# Side-chain chemistry at the interface of a minibinder with the UPF0102 protein GPUN_2166

An exposed β-strand poses a double chemical problem for a binder. Its backbone amides and carbonyls must exchange water for well-aligned hydrogen-bond partners, while the charged, polar and hydrophobic side chains around it each need a compatible neighbour. The UPF0102 protein GPUN_2166, from Alteromonadaceae, presents such a site, approached here by a 90-residue minibinder.

Target sequence: MQSDTKHDQGKRAGQVAESKAKHYLESQGLRFIMQNFRVPQGEIDLIFKDMQQWVFVEVKYRGSSIRGHAAEYFTASKRSKMNKAIMCFLQQRNLNIHHTSLRIDVIAIDDTKLTWLDSV

Starting binder sequence: MLSLLFRAYKEILEEQKKNPRRRLRAIFEVKENGTSEVTLDGEMVAEIAKRMGKDPEDITEEELHEFMREYLKKKGINPELFFKSLKKNQ

Predicted starting complex, target first:
């Protein structure tokens, strides 16, 4: 009898957080492209276009946490894996990274606050 | 224990010092008053400091809250509902 563990609640909260981030960024004028892009090398939570710029988004849910700076959610290890996934995404679309405008954003979500750190 | 609002204020100041080109925005929702959003960002931090005639780092929690009460009233948002929603996380 382990179907309603803290792990399952965290998974559902993470899915809610992703949806909230998506709708918020759309409300800010970004055009949604894709979510949950996954390759063996890494993954990207949300992908948008901001005019001509590709925006790759990491979403983190902290629940009712009052600790941790938003930048702490985007570690060097996560950045490395995300960069690999971005390279795969661009390659699938025949885009050259050196001639493609892109950025990585972080969205951290608490119960009453959404924090948006752009161009990390 | 600092309020959620004041912690966001300090977080914005810290990020601006570390990386001035990067913008950090804290967005607060007021669910009990319908769907209202209040954004605290670097522009608001500068406005608060200007209004108080102080460096942003010297702004107290009480001064931030006083500014926010007036700001919310002008926006038609009930300040007590806003602050009540923030206290749920403390």
């Amino acid at each position: 009898m382990q179907s309603d563990t803290k792990h399952d609640q965290g998974k559902r909260a993470g899915q809610v957080a992703e949806s909230k981030a998506k709708h918020y960024l759309e409300s800010q004028g970004l055009r949604f492209i894709m979510q949950n892009f996954r390759v063996p090398q890494g993954e990207i939570d949300l992908i948008f276009k901001d005019m001509q710029q590709w925006v790759f988004v990491e979403v983190k849910y902290r629940g009712s946490s009052i600790r941790g700076h938003a930048a702490e959610y985007f570690t060097a290890s996560k950045r490395s894996k995300m960069n690999k996934a971005i390279m795969c995404f661009l390659q699938q679309r025949n885009l050259n990274i050196h001639h493609t405008s892109l950025r990585i954003d972080v969205i951290a979500i608490d119960d009453t606050k959404l924090t948006w750190l752009d161009s990390v | 224990m600092l309020s959620l609002l004041f912690r966001a204020y300090k977080e914005i100041l810290e990020e601006q010092k570390k990386n001035p080109r990067r913008r950090l925005r804290a967005i607060f929702e007021v669910k009990e008053n319908g769907t209202s959003e209040v954004t605290l960002d670097g522009e608001m931090v500068a406005e608060i400091a200007k209004r108080m005639g102080k460096d942003p780092e010297d702004i107290t929690e009480e001064e931030l809250h006083e500014f926010m009460r007036e700001y919310l009233k002008k926006k038609g948002i009930n300040p007590e509902l806003f602050f009540k929603s923030l206290k749920k996380n403390q």

All structures and outcomes are computed rather than measured, with each effect obtained by comparing how predicted interfaces score.

In the starting model, the binder's first strand pairs with the target backbone between Thr112 and Asp118. Its first helix lies against target His69, Lys113 and Leu117, its second strand reaches target Tyr24, and its fourth helix meets target Thr112.

## Round 1: E15Y and R23Q

Binder Glu15, in the first helix, touches target His69 and Leu117. Binder Arg23, in the first strand, holds target Asp118 through backbone hydrogen bonds and a salt bridge.

Predicted affinity is essentially unchanged, and the starting design is retained. Tyr15 contacts target Ala70 and Leu117, while Gln23 only grazes the target strand. A new hydrogen bond from binder Glu11 to target Tyr73 may help offset the lost Asp118 interactions.

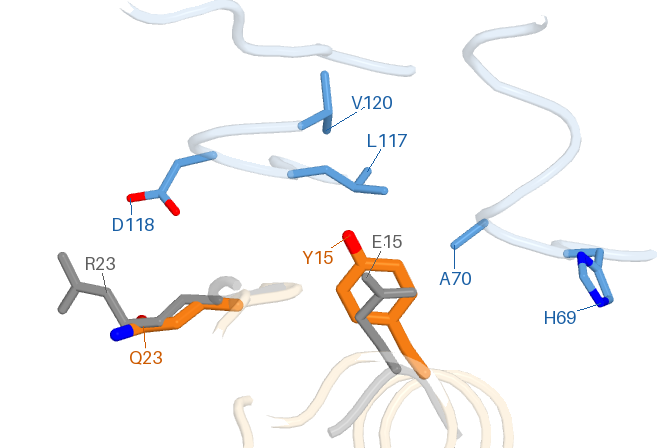
E15Y and R23Q near target His69, Ala70, Leu117 and Asp118, with old side chains gray, new ones orange and target residues blue. Here and below, any dashes link polar atoms that lie close in one sampled model; the discussion ignores those that don't recur across predictions.

## Round 2: F28I

Binder Phe28, in the first strand, rests against target Lys113. Isoleucine brings a large predicted loss and is not kept. The variant cannot be placed reliably on the target, so contacts offer no explanation. One possibility is that branching next to the backbone fits this position poorly.

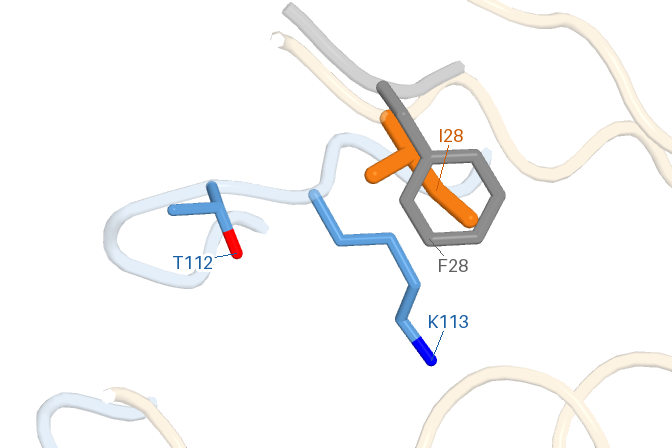
F28I beside target Thr112 and Lys113.

## Round 3: E29Q and K31E

In the binder's first strand, Glu29 forms a salt bridge with target Lys20 and a backbone hydrogen bond with target Thr112, while Lys31 skims target Asp111.

The variant scores level with the starting design and is set aside. Gln29 keeps the backbone bond without the salt bridge, and Glu31 finds no lasting partner. The charge pair with Lys20 therefore seems dispensable.

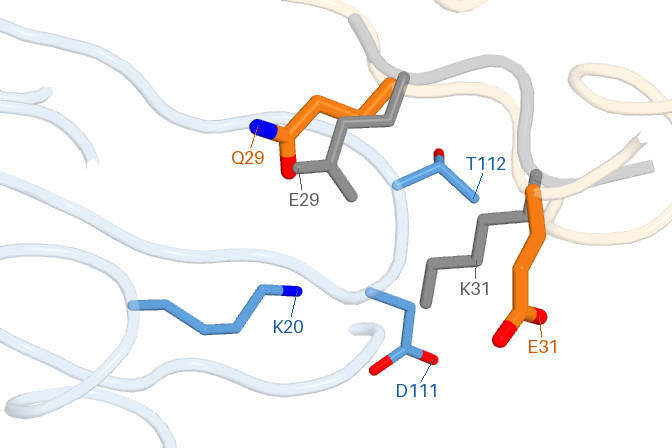
E29Q and K31E with target Lys20, Asp111 and Thr112.

## Round 4: A8L

Ala8, in the binder's first helix, scarcely reaches target Lys113. Leucine is predicted to strengthen binding, and this variant becomes the best design so far.

Leu8 lies against Lys113, plausibly covering the hydrocarbon part of the lysine better than a methyl group can. Other shifts may contribute: binder Phe28 gains contact with target Thr112 and binder Asn89 bonds to target Ser65, although binder Glu29 loses its backbone bond.

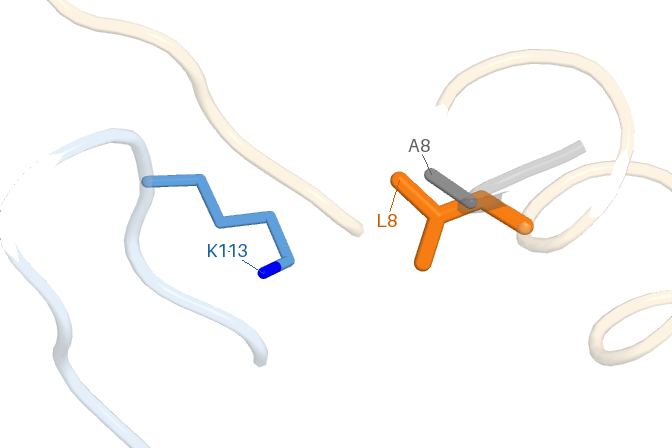
A8L next to target Lys113.

## Round 5: R23Y

Binder Arg23 engages target Asp118 through backbone hydrogen bonds. With tyrosine, the variant scores far below the best design so far.

Tyr23 leans on Asp118 and preserves the strand pairing, but the additional backbone bond to that residue disappears, as does the contact between binder Glu15 and target Leu117. A rigid aromatic ring may disturb the seating of this end of the strand.

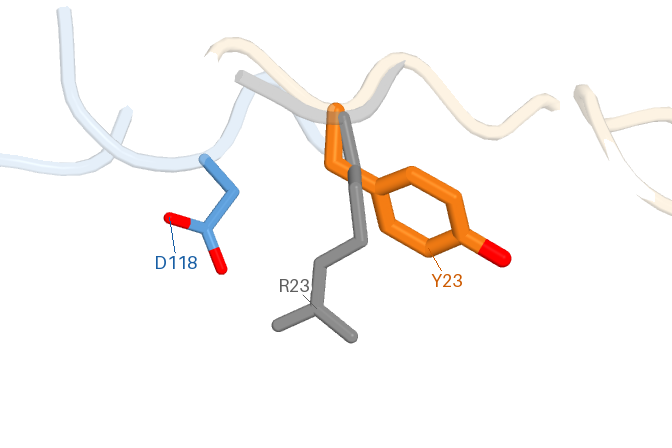
R23Y opposite target Asp118.

## Round 6: R22H and E29K

Binder Arg22, in the loop before the first strand, touches target Leu117 and Val120 and bonds to the Ser119 backbone, close to the like charge of target Arg79. Binder Glu29 now only brushes target Lys20.

Predicted affinity is lower, so neither substitution is kept. His22 preserves the loop contacts without the close like-charge pairing, and Lys29 hardly reaches target Thr112. Binder Glu11 loses target His69 and binder Asn89 loses target Ser65, which may explain the decline, though neither substitution can be singled out.

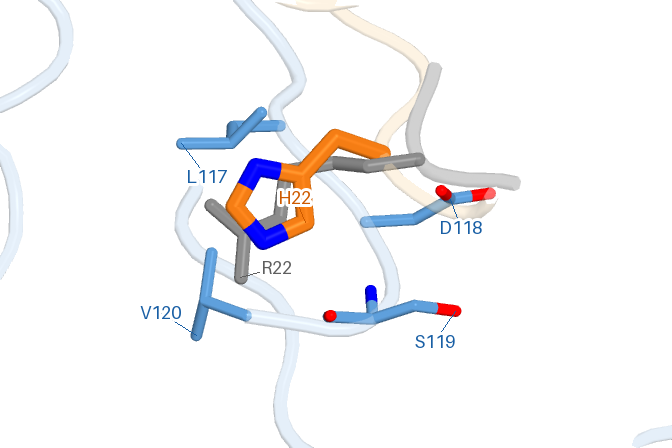
R22H alongside target Leu117, Asp118, Ser119 and Val120.

## Round 7: I27N and N89H

Binder Ile27, in the first strand, contacts target Tyr24 and pairs with the Leu114 backbone. Binder Asn89, in the fourth helix, hydrogen-bonds to target Ser65 and Thr112.

The variant is expected to be a weaker binder and is dropped. Asn27 keeps the same partners, while His89 touches target Asp111 and Thr112 without the former hydrogen bonds. Either their loss or a polar amide against the Tyr24 ring could be responsible.

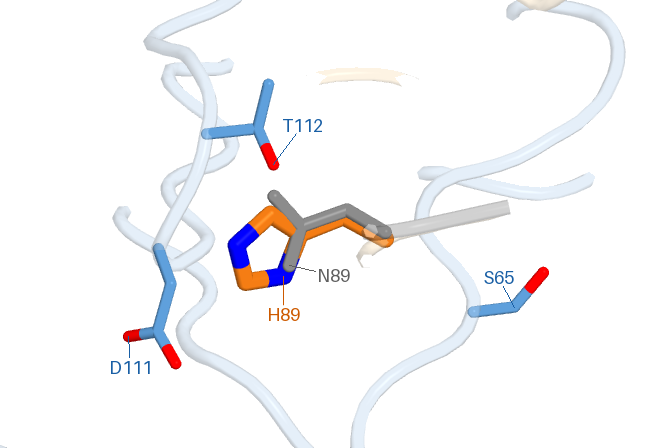
N89H among target Ser65, Asp111 and Thr112.

## Round 8: A26H and I27V

Midway along the binder's first strand, Ala26 makes only glancing contact with target Leu114 and Thr115. Neighbouring Ile27 meets target Tyr24 and the Leu114 backbone.

The pair yields a predicted gain and is carried forward. His26 touches target Lys113 and Thr115 and hydrogen-bonds to the latter. Val27 keeps the existing contacts and also nestles against Leu114. A polar partner for the threonine and a closer hydrophobic fit are both plausible contributors, but their effects are not separated.

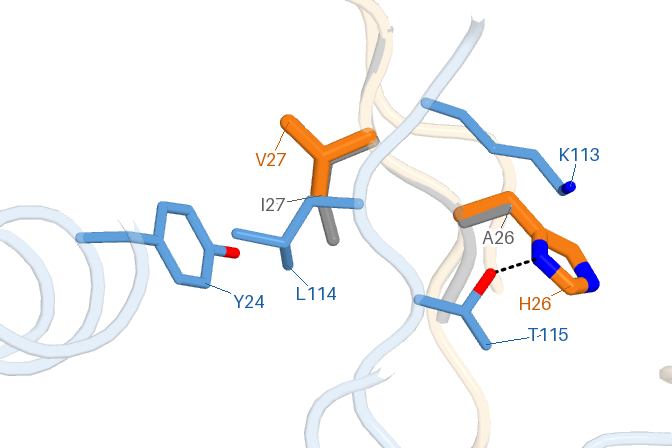
A26H and I27V facing target Tyr24, Lys113, Leu114 and Thr115.

## Round 9: H26D and E29L

Binder His26 contacts target Lys113 and bonds to Thr115, whereas binder Glu29 has no persistent target partner at this stage. Predicted affinity is much lower with these substitutions, and both are discarded.

Asp26 retains the hydrogen bond and adds a salt bridge to Lys113, but covers Thr115 less. Leu29 only grazes target Thr112. These contacts do not readily explain so large a loss, although desolvating a carboxylate or exposing a leucine could be costly.

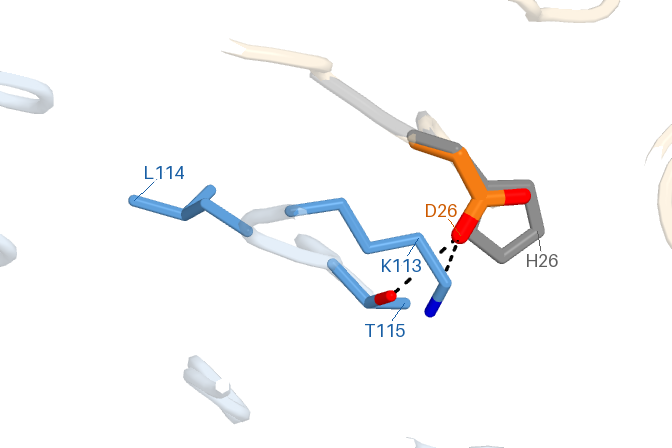
H26D with target Lys113, Leu114 and Thr115.

## Round 10: L4V and R23Y

Binder Leu4, in the first helix, lightly touches target Thr112. Binder Arg23 has backbone bonds and, in this model, a salt bridge to target Asp118.

A large predicted loss follows, leaving the best design so far in place. Val4 makes no stable target contact, and Tyr23 keeps the strand pairing but gives up the salt bridge and additional backbone bond. Round 5 suggests that the tyrosine alone could account for this result.

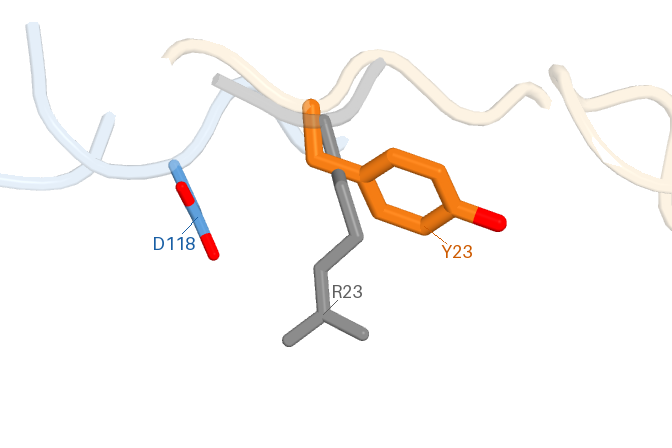
R23Y beside target Asp118.

## Round 11: E37L and N89L

Binder Glu37, in the second strand, lies against target Tyr24, and binder Asn89 hydrogen-bonds to target Thr112. The double leucine variant scores above the best design so far and replaces it.

Leu37 stays on Tyr24, Leu89 moves to target Lys113, and binder Glu29 recovers its backbone bond with Thr112. Nonpolar side chains probably suit the tyrosine ring and the lysine's hydrocarbon stem, and they cost less to desolvate. The gain can be assigned only to the pair.

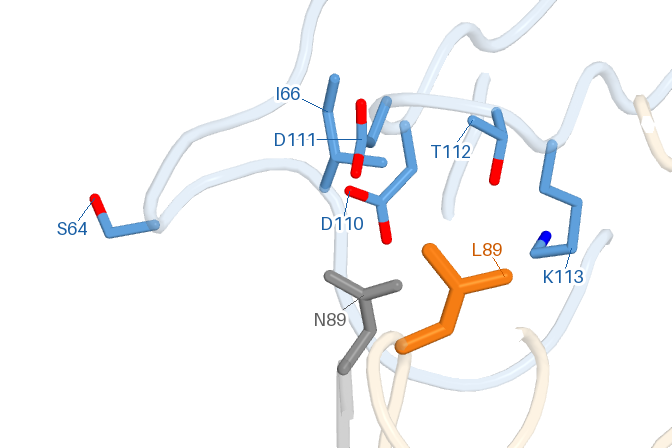
N89L near target Ser64, Ile66, Thr112 and Lys113.

## Round 12: L24I and E29L

Binder Leu24, in the first strand, contacts target Ala70 and Leu117. Binder Glu29 touches target Thr112 and pairs with its backbone. Together, the substitutions are predicted to weaken binding greatly and are not adopted.

Leu29 preserves the Thr112 contacts, but Ile24 leaves its hydrophobic partners and merely skirts target Thr115 and Trp116. Binder Glu15 and Arg22 also lose Leu117. Uncovering this patch is a likely cause, although E29L also accompanies the large loss in round 9.

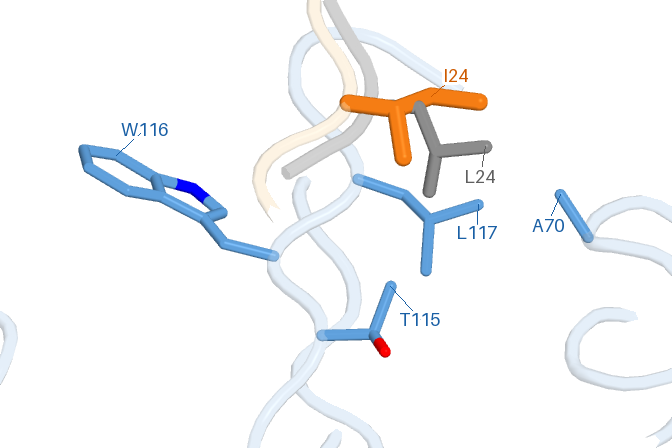
L24I amid target Ala70, Thr115, Trp116 and Leu117.

## Round 13: R25P

Binder Arg25, in the first strand, lies along target Trp116 and pairs with its backbone. The proline variant is expected to be a far weaker binder and is rejected.

Pro25 still touches Trp116 and retains a backbone bond, but binder Glu15 and Arg22 separate from target Leu117. Proline has no amide hydrogen and restricts backbone rotation, so it probably compromises the strand and displaces its surroundings.

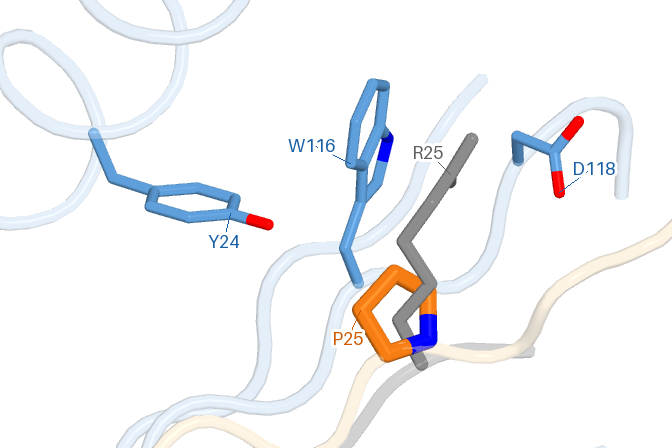
R25P with target Tyr24, Trp116 and Asp118.

## Round 14: F28Q

Binder Phe28 sits against target Lys113. Glutamine leaves predicted affinity about the same, so phenylalanine stays.

Gln28 maintains that contact and adds hydrogen bonds to target Thr112, including its backbone. An aromatic ring thus appears unnecessary. Set beside round 2, this suggests that shape matters more here than hydrophobicity, since phenylalanine and glutamine both lack isoleucine's β-branch.

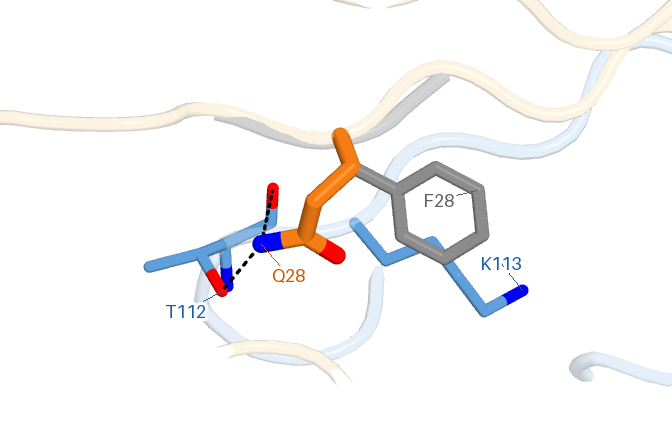
F28Q next to target Thr112 and Lys113.

## Round 15: E11P

Binder Glu11, in the first helix, touches target His69 and hydrogen-bonds to the Ala70 backbone. Proline scores far below the best design so far.

Pro11 contacts target Arg67 and His69 but cannot supply that hydrogen bond, which passes to binder Glu15. Binder Arg22 also loses its close fit against target Val120. A proline-induced distortion of the helix would be consistent with these shifts.

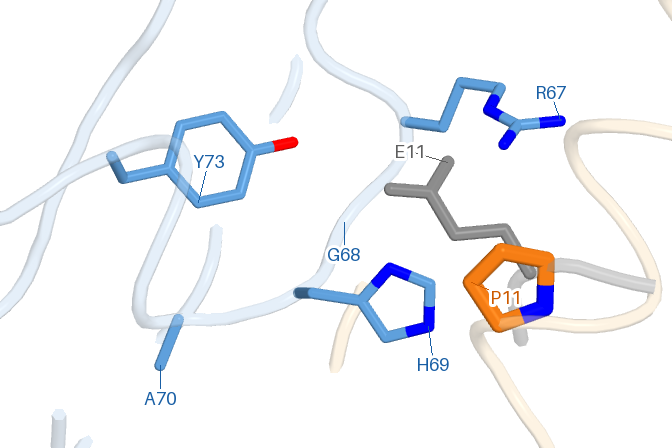
E11P near target Arg67, Gly68, His69, Ala70 and Tyr73.

## Round 16: L8A and R23K

Binder Leu8 now has only marginal contact with target Lys113, while binder Arg23 touches target Asp118 and makes backbone bonds to it. There is no appreciable predicted gain or loss, and both existing residues remain.

Lys23 reproduces the arginine's contacts. Ala8 loses touch with the target, and binder His26 switches its hydrogen bond from target Thr115 to Lys113. Leu8 may matter less than it does in round 4, or the lysine may compensate for its removal.

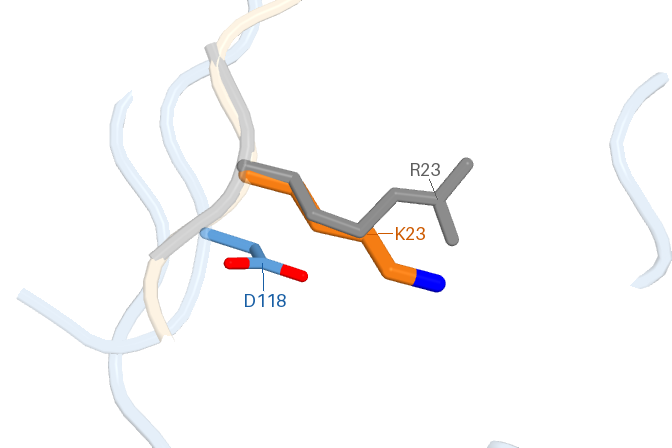
R23K opposite target Asp118.

## Round 17: L24I and F28Y

Binder Leu24 covers target Ala70 and Leu117, and binder Phe28 meets target Lys113. Predicted affinity is far lower after the substitutions, and neither is retained.

Tyr28 keeps Lys113. Ile24 touches target Thr115 and Leu117 but leaves Ala70, and binder Glu15 again loses Leu117. The resemblance to round 12 suggests that isoleucine cannot match leucine's fit, although L24I is not tested alone in either.

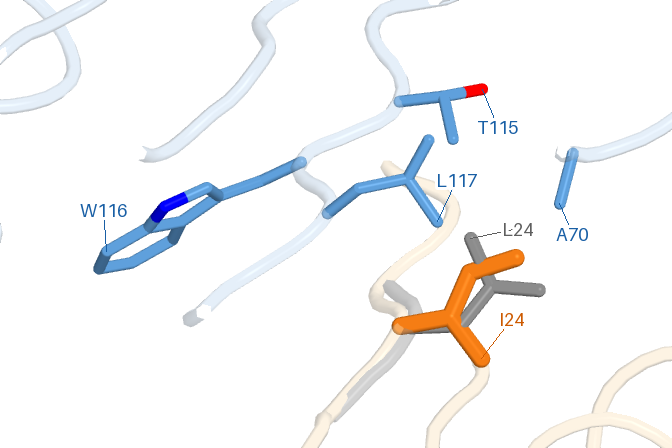
L24I with target Ala70, Thr115, Trp116 and Leu117.

## Round 18: E15I and V27L

Binder Glu15 contacts target Leu117, while binder Val27 fits against target Tyr24 and Leu114. This pair is predicted to weaken binding and is not carried forward.

Ile15 shifts to target Ala70 and Ala71. Leu27 keeps the valine's contacts, but binder Leu37 comes away from Tyr24. The larger side chain at position 27 may crowd Leu37, though the lost Leu117 contact could also matter.

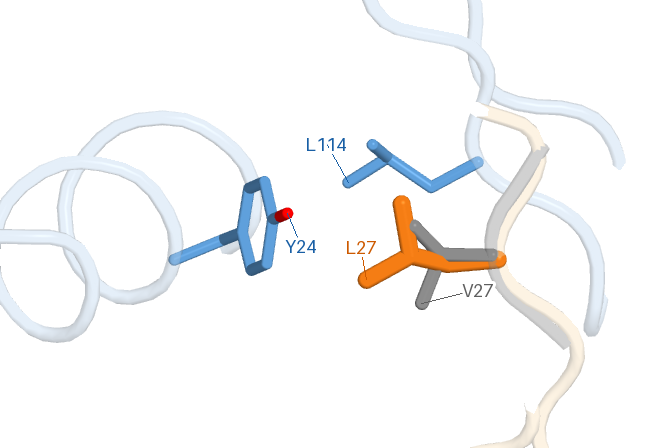
V27L against target Tyr24 and Leu114.

## Round 19: L37V

Binder Leu37 extends from the second strand to target Tyr24. Valine produces a predicted loss, so leucine is kept.

Val37 has no consistent target contact and is probably too short to reach the ring. Because this substitution is made alone, it supports a contribution from the Leu37 contact with Tyr24.

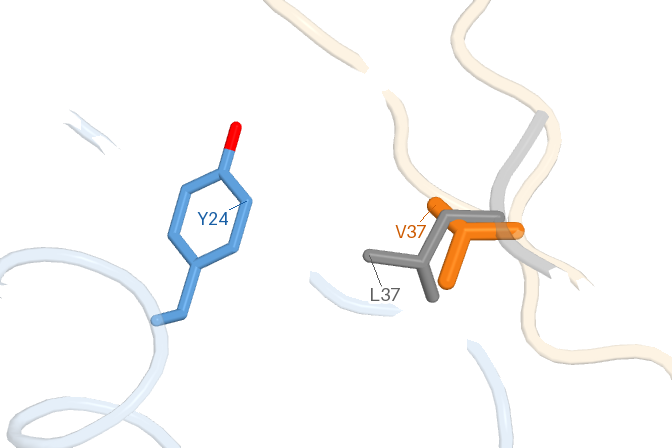
L37V near target Tyr24.

## The final design

The best design overall comes from round 11 and carries A8L, A26H, I27V, E37L and N89L. Its predicted affinity is far higher than that of the starting design, and its interface is modelled with confidence.

Final binder sequence: MLSLLFRLYKEILEEQKKNPRRRLRHVFEVKENGTSLVTLDGEMVAEIAKRMGKDPEDITEEELHEFMREYLKKKGINPELFFKSLKKLQ

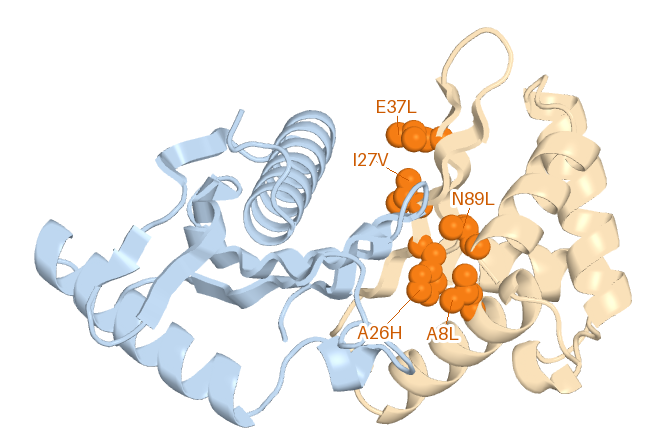
The whole final complex, with the target pale blue, the binder pale orange and side chains that differ from the start as orange spheres.

## What this target wants from a binder

The predictions favor an intact strand in which binder positions 23, 25, 27 and 29 pair with the backbones of target Asp118, Trp116, Leu114 and Thr112, respectively. Around it, they favor carefully sized hydrophobic side chains. Target Tyr24 suits a compact valine at binder position 27 together with the longer reach of leucine at 37. Target Ala70 and Leu117 suit leucine at 24, with binder Glu11, Glu15 and Arg22 contacting the same region.

Near target Lys113 and Thr115, the favored binder has histidine at 26 and leucine at 89, each introduced as part of a pair, plus leucine at 8, whose benefit may depend on context. Position 28 accepts phenylalanine or glutamine, and position 23 appears to tolerate flexible polar residues.

The predictions argue against proline at binder positions 11 and 25, tyrosine at 23, isoleucine at 28 and valine at 37. Isoleucine at 24 and leucine at 29 are also suspect, on evidence from paired substitutions only. Salt bridges are a poor guide to predicted affinity here, and the models more consistently favor preserving strand geometry and close cover over target Tyr24 and Leu117.